Target, the bacterial response regulator DivK from Betaproteobacteria: MGRRLLLVEDDERSRRLLVDVLGYYGFEVVSVGSGEEAIEVARRSLPDAALLDIQLPGISGFEVLAALRSMQGTDRLPILAVTASVMHEERARILEAGFDAYVPKPVNIRELTELLQRLLPESGPHDRG

Starting binder, an 88-residue minibinder: QPEYTLKEALKIYKSDEKLLRRFQLLKDRLNDEYEDDVEADVYKMGDNLYIRFEFKGKEVLGVMIEGDLVLFIRDKKTGKKSVLKNKQ

Structure prediction before any mutation:
Amino acid sequence: MGRRLLLVEDDERSRRLLVDVLGYYGFEVVSVGSGEEAIEVARRSLPDAALLDIQLPGISGFEVLAALRSMQGTDRLPILAVTASVMHEERARILEAGFDAYVPKPVNIRELTELLQRLLPESGPHDRG
Amino acid sequence: QPEYTLKEALKIYKSDEKLLRRFQLLKDRLNDEYEDDVEADVYKMGDNLYIRFEFKGKEVLGVMIEGDLVLFIRDKKTGKKSVLKNKQ
Repeated sequence: MGRRLLLVEDDERSRRLLVDVLGYYGFEVVSVGSGEEAIEVARRSLPDAALLDIQLPGISGFEVLAALRSMQGTDRLPILAVTASVMHEERARILEAGFDAYVPKPVNIRELTELLQRLLPESGPHDRG
Repeated sequence: QPEYTLKEALKIYKSDEKLLRRFQLLKDRLNDEYEDDVEADVYKMGDNLYIRFEFKGKEVLGVMIEGDLVLFIRDKKTGKKSVLKNKQ
């Protein structure tokens, strides 16, 4: 069984890249281009983790976080913020809002996959040969 | 994220010339095999360069993963996906 990720990214190029690369690492990625879609998808089936761009058109990543946390069974759901800013003030705001971690843009694939593998360790499925 | 042609990327990302030449060889091989003049775009995400192009109704994204050039291929009509490792 794969590890299910909800990816919320409005830039189609970045979204397609992340879906492909994370899939290569064994994650099952459900991706959407808006916060509204993210909430709808999660309501139908909770992911094992979510990766949210903070700056979305329409509702923000903070609003998506709040909505996800309001759902039953999400207290321990890892929710990571993707942000263009690494300034101390924004980092503190992200963690105080209830994100479990942040991922700076531009996204470093190795660092992201290592973080996700720690948060969603492999279990059950056999290793690749 | 800005996109560049392969020629522009060679001027901008000079420290990545070896990888960019691998992208160029891949593109040229595909153009030759399919007799198509495929345009390719290069962009950077984090520390990695990516090549993106289309040919014969397929989208291709090439990226270096753990030392291998990995190609993610998607048929635009059917949505079918495949992955190829290109060690050359």

The site is a mostly helical face of DivK, where Leu17, Val21, Tyr24 and Tyr25 lie beside charged Arg13, Arg16 and Asp20, with Pro106, Val107 and Arg110 nearby. The binder covers it with a sheet of strands. All structures and binding outcomes here are computed predictions, not measurements. Each round mutates the parent, the best binder so far.

## Round 1: positions 50 and 72

Q: Suppose the binder gets phenylalanine in place of Tyr50 and tryptophan in place of Phe72. Is that a predicted upgrade?

A: No, a downgrade. In the parent, Tyr50 rests on target Leu17, and Phe72 on target Asp20, Val21 and Tyr24. The variant cannot be placed reliably, so the lost hydroxyl and the larger ring both remain suspects.

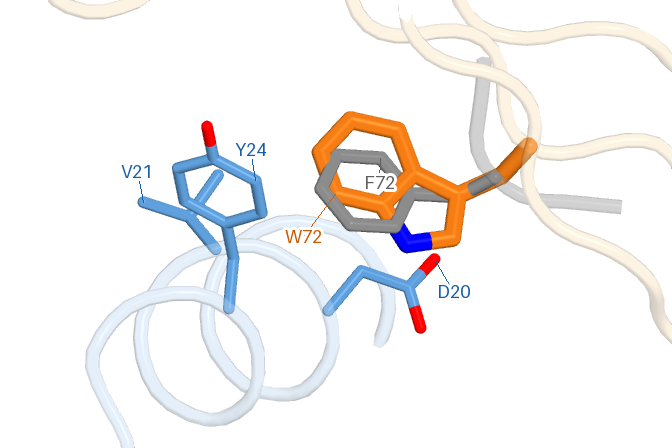
Tryptophan in place of Phe72 by target Asp20, Val21 and Tyr24, with the old side chain gray, the new one orange and target residues blue. In every panel, a dashed line is a polar contact in that particular model; the description keeps to bonds found in a majority of the models.

## Round 2: positions 45, 63 and 72

Q: With phenylalanine in place of Met45, glutamine in place of Val63 and lysine in place of Phe72, is the variant predicted to bind less well?

A: Yes, far less well. Met45 lies against target Leu17 and Val107, while Val63 has no lasting contact. No dependable complex emerges, but trading the ring at 72 for a charge plausibly suits target Val21 and Tyr24 poorly.

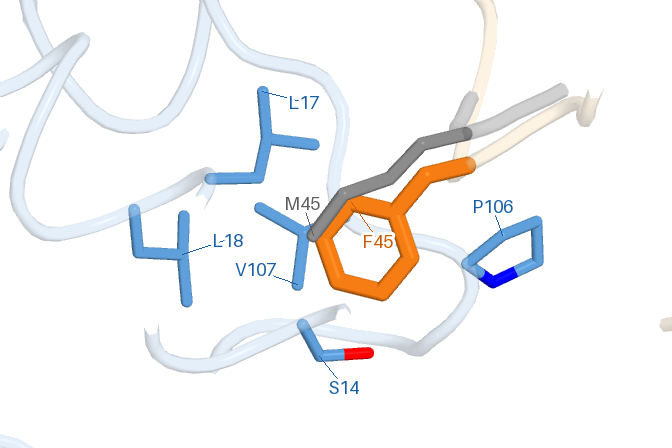
Phenylalanine in place of Met45, overlaid on the parent's pose, near target Leu17, Pro106 and Val107.

## Round 3: positions 1 and 46

Q: Would methionine in place of Gln1 and aspartate in place of Gly46 strengthen the modelled grip?

A: No, they weaken it. Gln1's backbone-mediated hydrogen bond with target Arg13 disappears. Asp46 meets target Val107 and Asn108 more fully than glycine does, but may cost the loop useful flexibility.

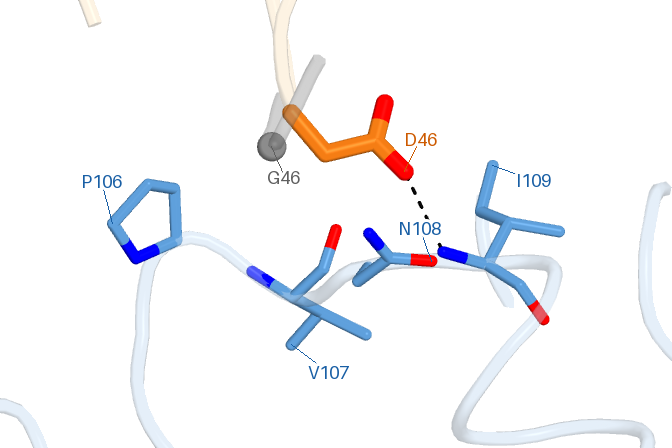
Aspartate in place of Gly46 beside target Val107 and Asn108.

## Round 4: positions 3 and 17

Q: Is predicted binding worse or better with tyrosine in place of Glu3 and lysine in place of Glu17?

A: Neither; it is about the same. Tyr3 gives up a salt bridge to target Arg13 but still lies against it, which may be enough. Binder position 17, on a helix, stays clear of the target.

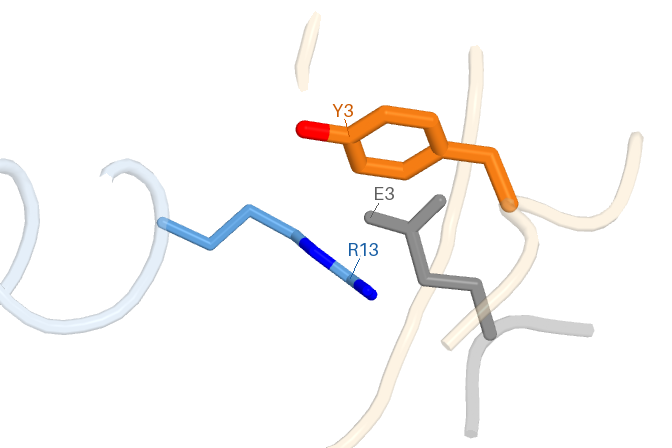
Tyrosine in place of Glu3 beside target Arg13.

## Round 5: positions 46, 74 and 85

Q: Suppose we put alanine in place of Gly46, lysine in place of Arg74 and leucine in place of Lys85. Is that a predicted upgrade?

A: No, a downgrade. In the parent, Gly46 brushes the target's Val107 loop, Lys85 grazes target Tyr24 and Arg74 has no stable partner. Those slight contacts do not explain the loss, and the variant's placement is uncertain.

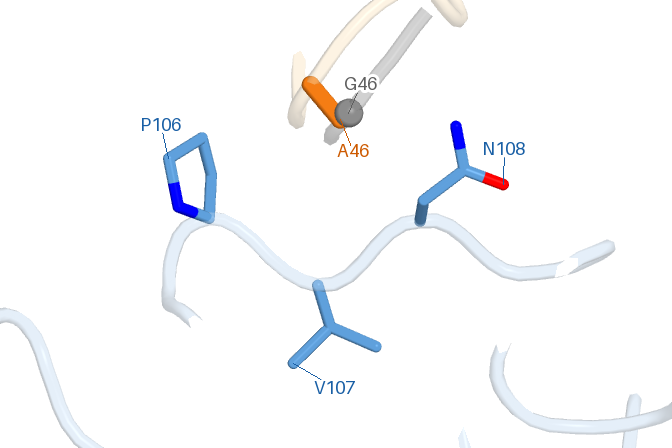
Alanine in place of Gly46 near target Pro106, Val107 and Asn108.

## Round 6: positions 61, 66 and 85

Q: Do glutamine in place of Leu61, arginine in place of Glu66 and methionine in place of Lys85 make the computed binding weaker?

A: Yes, much weaker, with no reliable docking. Polar glutamine may be a poor substitute where Leu61 covers target Leu17. Glu66 only skims target Tyr25, but arginine there could be repelled by target Arg110.

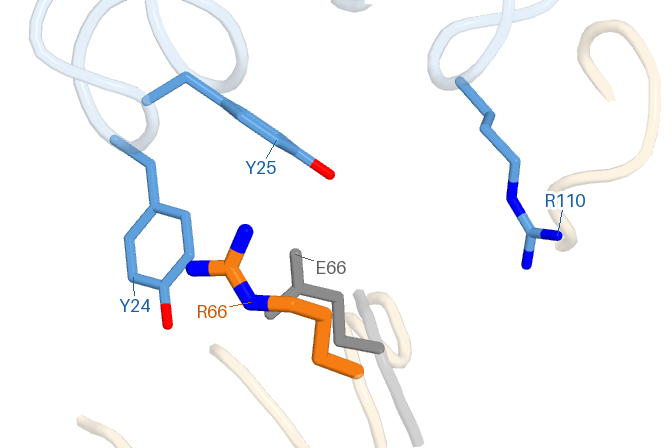
Arginine in place of Glu66 near target Tyr25 and Arg110.

## Round 7: positions 43, 52 and 86

Q: Would leucine in place of Tyr43, phenylalanine in place of Arg52 and glutamate in place of Asn86 strengthen the predicted grip?

A: Yes, they strengthen it. Arg52 only grazes target Arg13, a like charge, whereas Phe52 settles against both Arg13 and Leu17, a plausible source of the gain. Leu43 touches Arg13 less than tyrosine does, and position 86 stays off the target. Binder Leu61 also reaches target Asp20, while Gln1 loses its hydrogen bond. All three mutations carry forward.

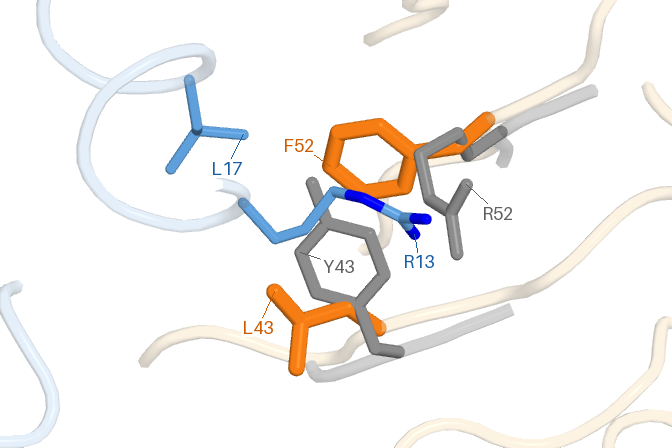
Phenylalanine in place of Arg52 and leucine in place of Tyr43, by target Arg13 and Leu17.

## Round 8: positions 45 and 59

Q: Is modelled binding worse or better with glutamine in place of Met45 and serine in place of Glu59?

A: Better. Gln45 exchanges nonpolar contact with target Leu17 and Val107 for a hydrogen bond to target Ser14. Ser59 hydrogen-bonds to target Arg16 where glutamate forms a salt bridge. Binder Leu61 and Arg74 now lean on Arg16, and Arg74 pairs with target Asp20, perhaps because the smaller serine leaves room. Both mutations join the parent.

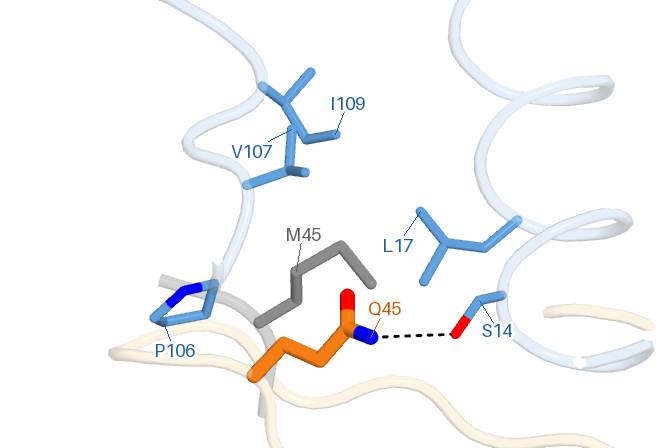
Glutamine in place of Met45 near target Ser14, Leu17 and Val107.

## Round 9: position 10

Q: Suppose the binder has lysine in place of Leu10. Is that a predicted upgrade?

A: Yes, an upgrade, and it is kept. This helix position touches the target with neither side chain. Binder Lys85 newly rests on target Tyr24, but the contacts do not show why, so the effect is presumably indirect.

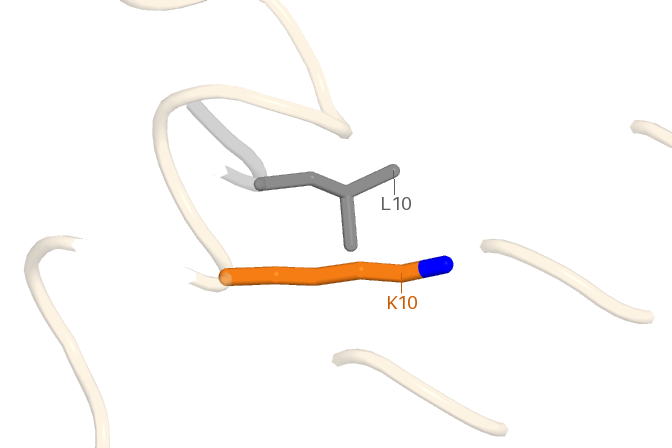
Lysine in place of Leu10, with no target residue close enough to draw.

## Round 10: positions 48, 74 and 85

Q: With serine in place of Asn48, glutamate in place of Arg74 and serine in place of Lys85, is the variant expected to bind less well?

A: Yes, far less well. Glu74 loses the salt bridge to target Asp20 and hardly reaches target Arg16. Ser85 gives up lysine's hydrogen bond and packing with target Tyr24, and Ser48 drops a faint touch on target Ile109. Placing an acid near Asp20 is a likely contributor.

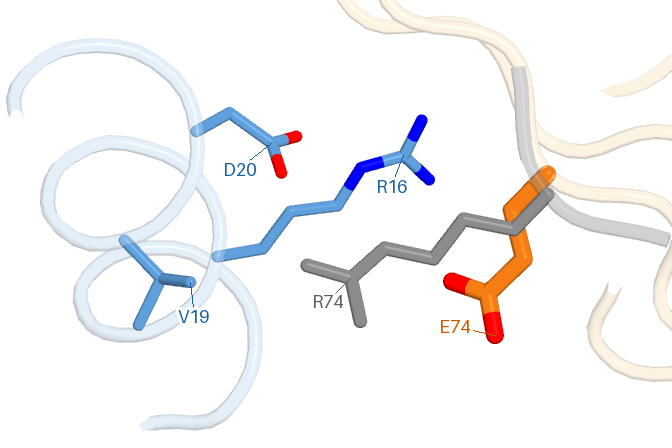
Glutamate in place of Arg74 near target Arg16 and Asp20.

## Round 11: positions 3, 52 and 61

Q: Would lysine in place of Glu3, tyrosine in place of Phe52 and glutamine in place of Leu61 strengthen the computed grip?

A: No, they weaken it greatly. Lys3 leaves target Arg13, perhaps repelled, although Tyr52 stays against it. Gln61 keeps target Leu17 but lets go of Arg16 and Asp20. The whole binder shifts, taking its Val70 off target Tyr24, so blame is hard to assign.

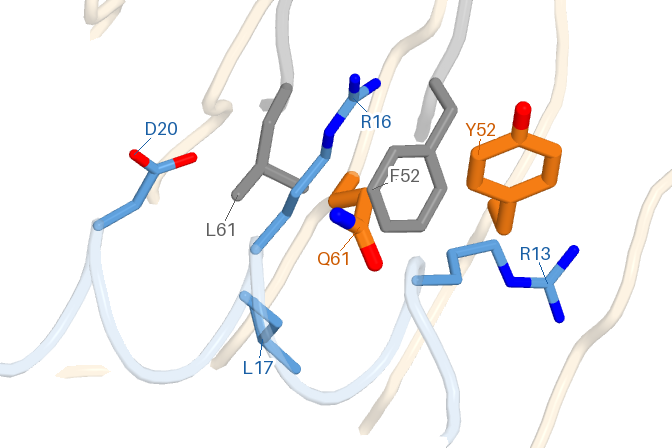
Glutamine in place of Leu61 and tyrosine in place of Phe52, by target Arg13, Arg16, Leu17 and Asp20.

## Round 12: position 12

Q: Is predicted binding worse or better with lysine in place of Ile12?

A: Neither; it is essentially unchanged, and the parent stands. Neither side chain on this helix engages the target. Binder Val63 and Ile65 gain contact with target Val21, to no evident benefit.

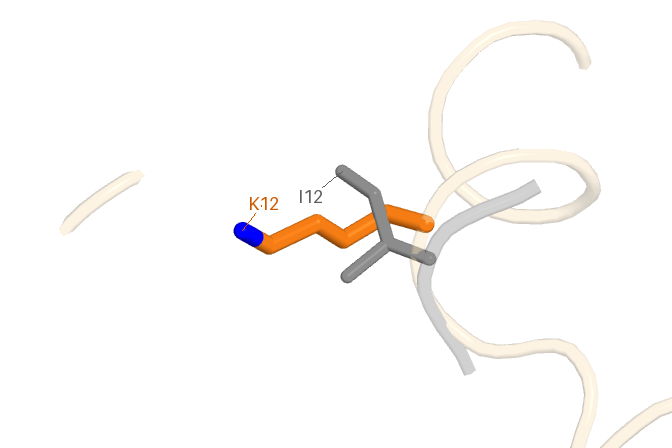
Lysine in place of Ile12, with no target residue within drawing range.

## Round 13: position 61

Q: Suppose we swap in valine in place of Leu61. Is that a modelled upgrade?

A: No, a downgrade. Leucine on this strand spans target Arg16, Leu17 and Asp20, while valine retains only Arg16. Both are nonpolar, so this lone mutation suggests that reach matters here too.

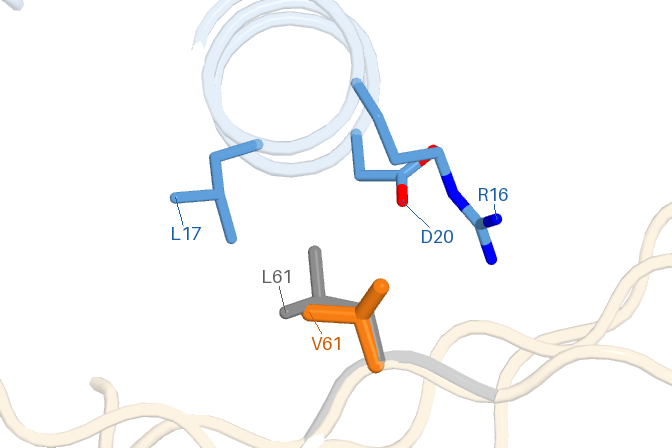
Valine in place of Leu61 by target Arg16, Leu17 and Asp20.

## Round 14: positions 17 and 69

Q: Do lysine in place of Glu17 and proline in place of Leu69 make the predicted binding weaker?

A: Yes, much weaker. Neither position contacts the target, though contacts around target Arg13 rearrange. Since the same lysine is tolerated in round 4, suspicion falls on proline, which lacks a backbone NH and may distort the strand carrying binder Val70 and Phe72.

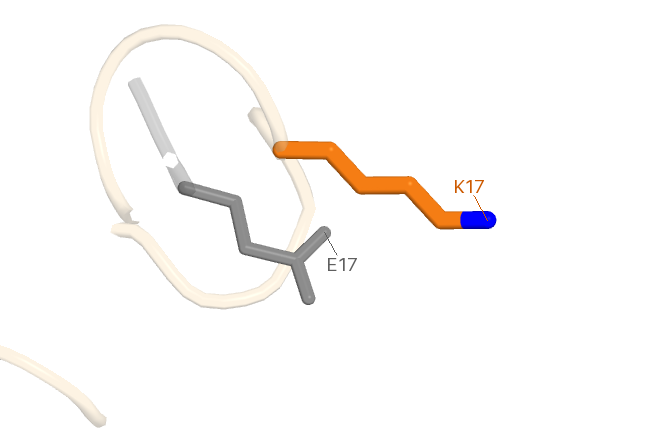
Lysine in place of Glu17, with no target residue near enough to show.

## Round 15: positions 45, 72 and 74

Q: Would arginine in place of Gln45, leucine in place of Phe72 and glutamate in place of Arg74 strengthen the modelled grip?

A: No, they weaken it sharply. Arg45 trades the hydrogen bond to target Ser14 for a salt bridge with target Asp11. Leu72 still covers target Asp20, Val21 and Tyr24 but loses a backbone-mediated hydrogen bond with Arg16. Glu74 again forfeits the Asp20 salt bridge, a possible common cause with round 10.

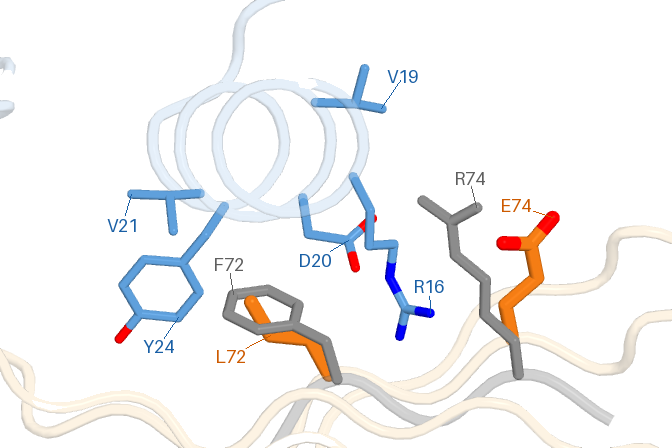
Leucine in place of Phe72 and glutamate in place of Arg74, by target Arg16, Asp20, Val21 and Tyr24.

## Round 16: positions 45, 66 and 85

Q: Is computed binding worse or better with tyrosine in place of Gln45, aspartate in place of Glu66 and threonine in place of Lys85?

A: Better. Where glutamine bonds only to target Ser14, Tyr45 nestles against Ser14, Leu17, Pro106 and Val107 and hydrogen-bonds to Val107's backbone. Asp66 forms a salt bridge with target Arg110, and binder Tyr50 gains a hydrogen bond to target Arg13's backbone. Together these seem to outweigh Thr85's weaker hold on target Tyr24. All three mutations carry forward.

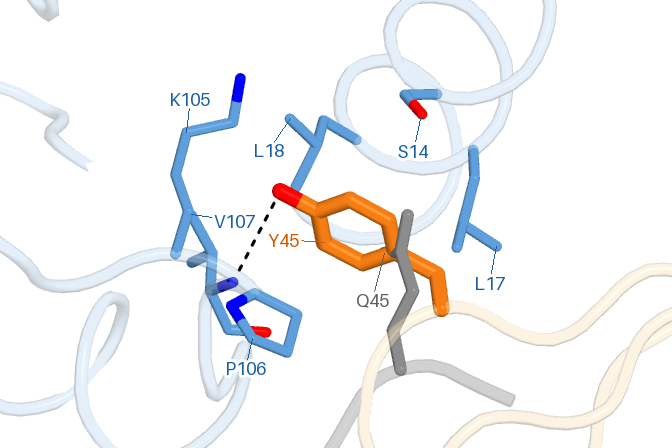
Tyrosine in place of Gln45 among target Ser14, Leu17, Pro106 and Val107.

## Round 17: positions 50, 52 and 72

Q: Suppose the binder gets histidine in place of Tyr50, leucine in place of Phe52 and glycine in place of Phe72. Is that a predicted upgrade?

A: No, a large downgrade, with no trustworthy pose. The parent's rings cover target Leu17 from position 50, Arg13 and Arg16 from 52, and Asp20 and Tyr24 from 72. Shrinking them all probably removes too much contact surface.

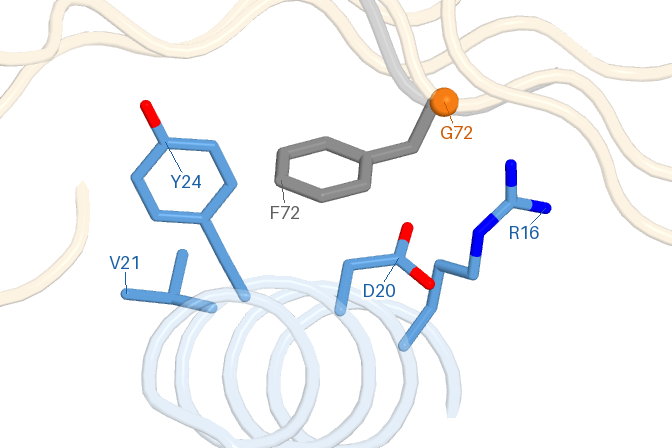
Glycine in place of Phe72, overlaid on the parent's pose, by target Asp20, Val21 and Tyr24.

## Round 18: position 45

Q: With lysine in place of Tyr45, is the variant predicted to bind less well?

A: Yes, far less well. Lysine merely brushes target Ser14 and Pro106, abandoning Leu17 and Val107, and binder Tyr50 loses its hydrogen bond. This single change shows that position 45 matters, probably because a flexible, charged chain fits this largely nonpolar nook poorly.

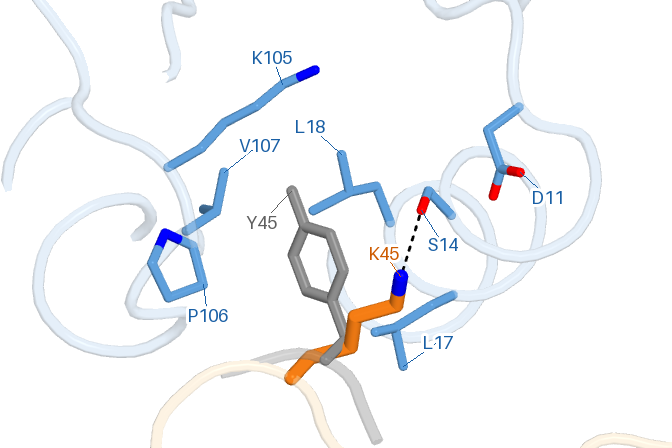
Lysine in place of Tyr45 near target Ser14, Leu17, Pro106 and Val107.

## Round 19: positions 65 and 74

Q: Would histidine in place of Ile65 and glutamate in place of Arg74 strengthen the predicted grip?

A: No, they weaken it severely, and no reliable complex forms. Histidine is more polar than the isoleucine lying on target Val21 and Tyr24, and glutamate cannot replace Arg74's salt bridge to target Asp20. Either could be responsible.

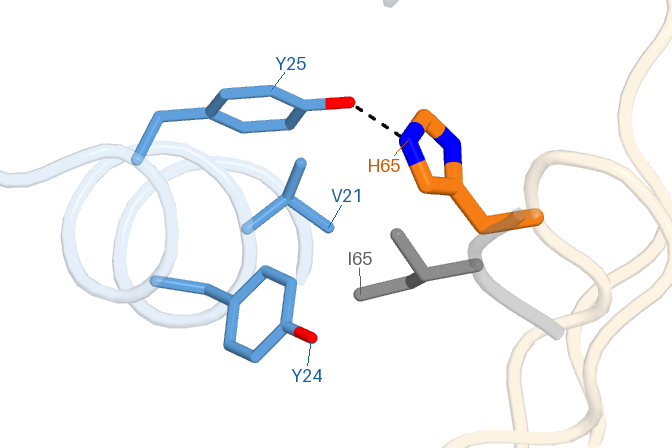
Histidine in place of Ile65 near target Val21, Tyr24 and Tyr25.

## What DivK wants from a binder

The best design overall comes from round 16: QPEYTLKEAKKIYKSDEKLLRRFQLLKDRLNDEYEDDVEADVLKYGDNLYIFFEFKGKSVLGVMIDGDLVLFIRDKKTGKKSVLTEKQ

It has a confidently modelled interface and is predicted to bind far better than the starting binder. Its mutations are Lys10, Leu43, Tyr45, Phe52, Ser59, Asp66, Thr85 and Glu86.

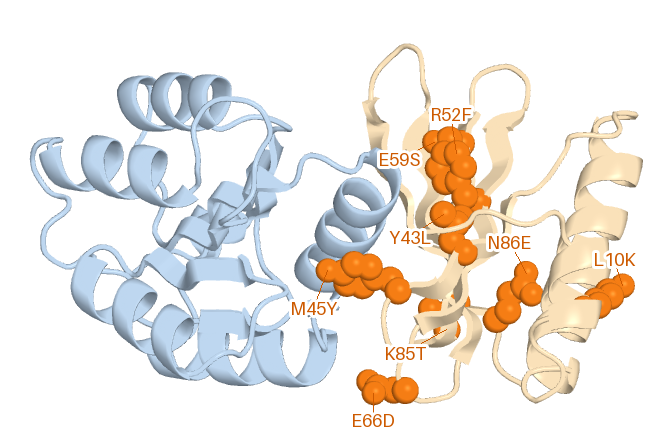
The final complex, with the target pale blue, the binder pale orange and side chains that differ from the start as orange spheres.

The predictions favor aromatic and nonpolar side chains over the target's helical face. Single mutations support tyrosine over lysine at binder position 45, between target Leu17 and Val107, and leucine over valine at 61, across target Arg16 and Leu17. Evidence from combined mutations points to Tyr50 and Phe52 around target Arg13 and Leu17, and to Ile65 and Phe72 on target Tyr24, which binder Val70 and Val83 also contact.

Around that core, the predictions favor matched polar partners: binder Glu3 and Asp41 with target Arg13, Ser59 with Arg16, Asp66 with Arg110, and Arg74 with Asp20, despite the like charge of nearby Arg16. Lysine at binder position 10 also helps, for unclear reasons.

The predictions disfavor a positive charge at binder position 45 and a shorter side chain at 61. Less certainly, since these never appear alone, they argue against glutamine at 61, glutamate at 74, replacing Phe72 or Gly46, and putting proline in the strand at 69.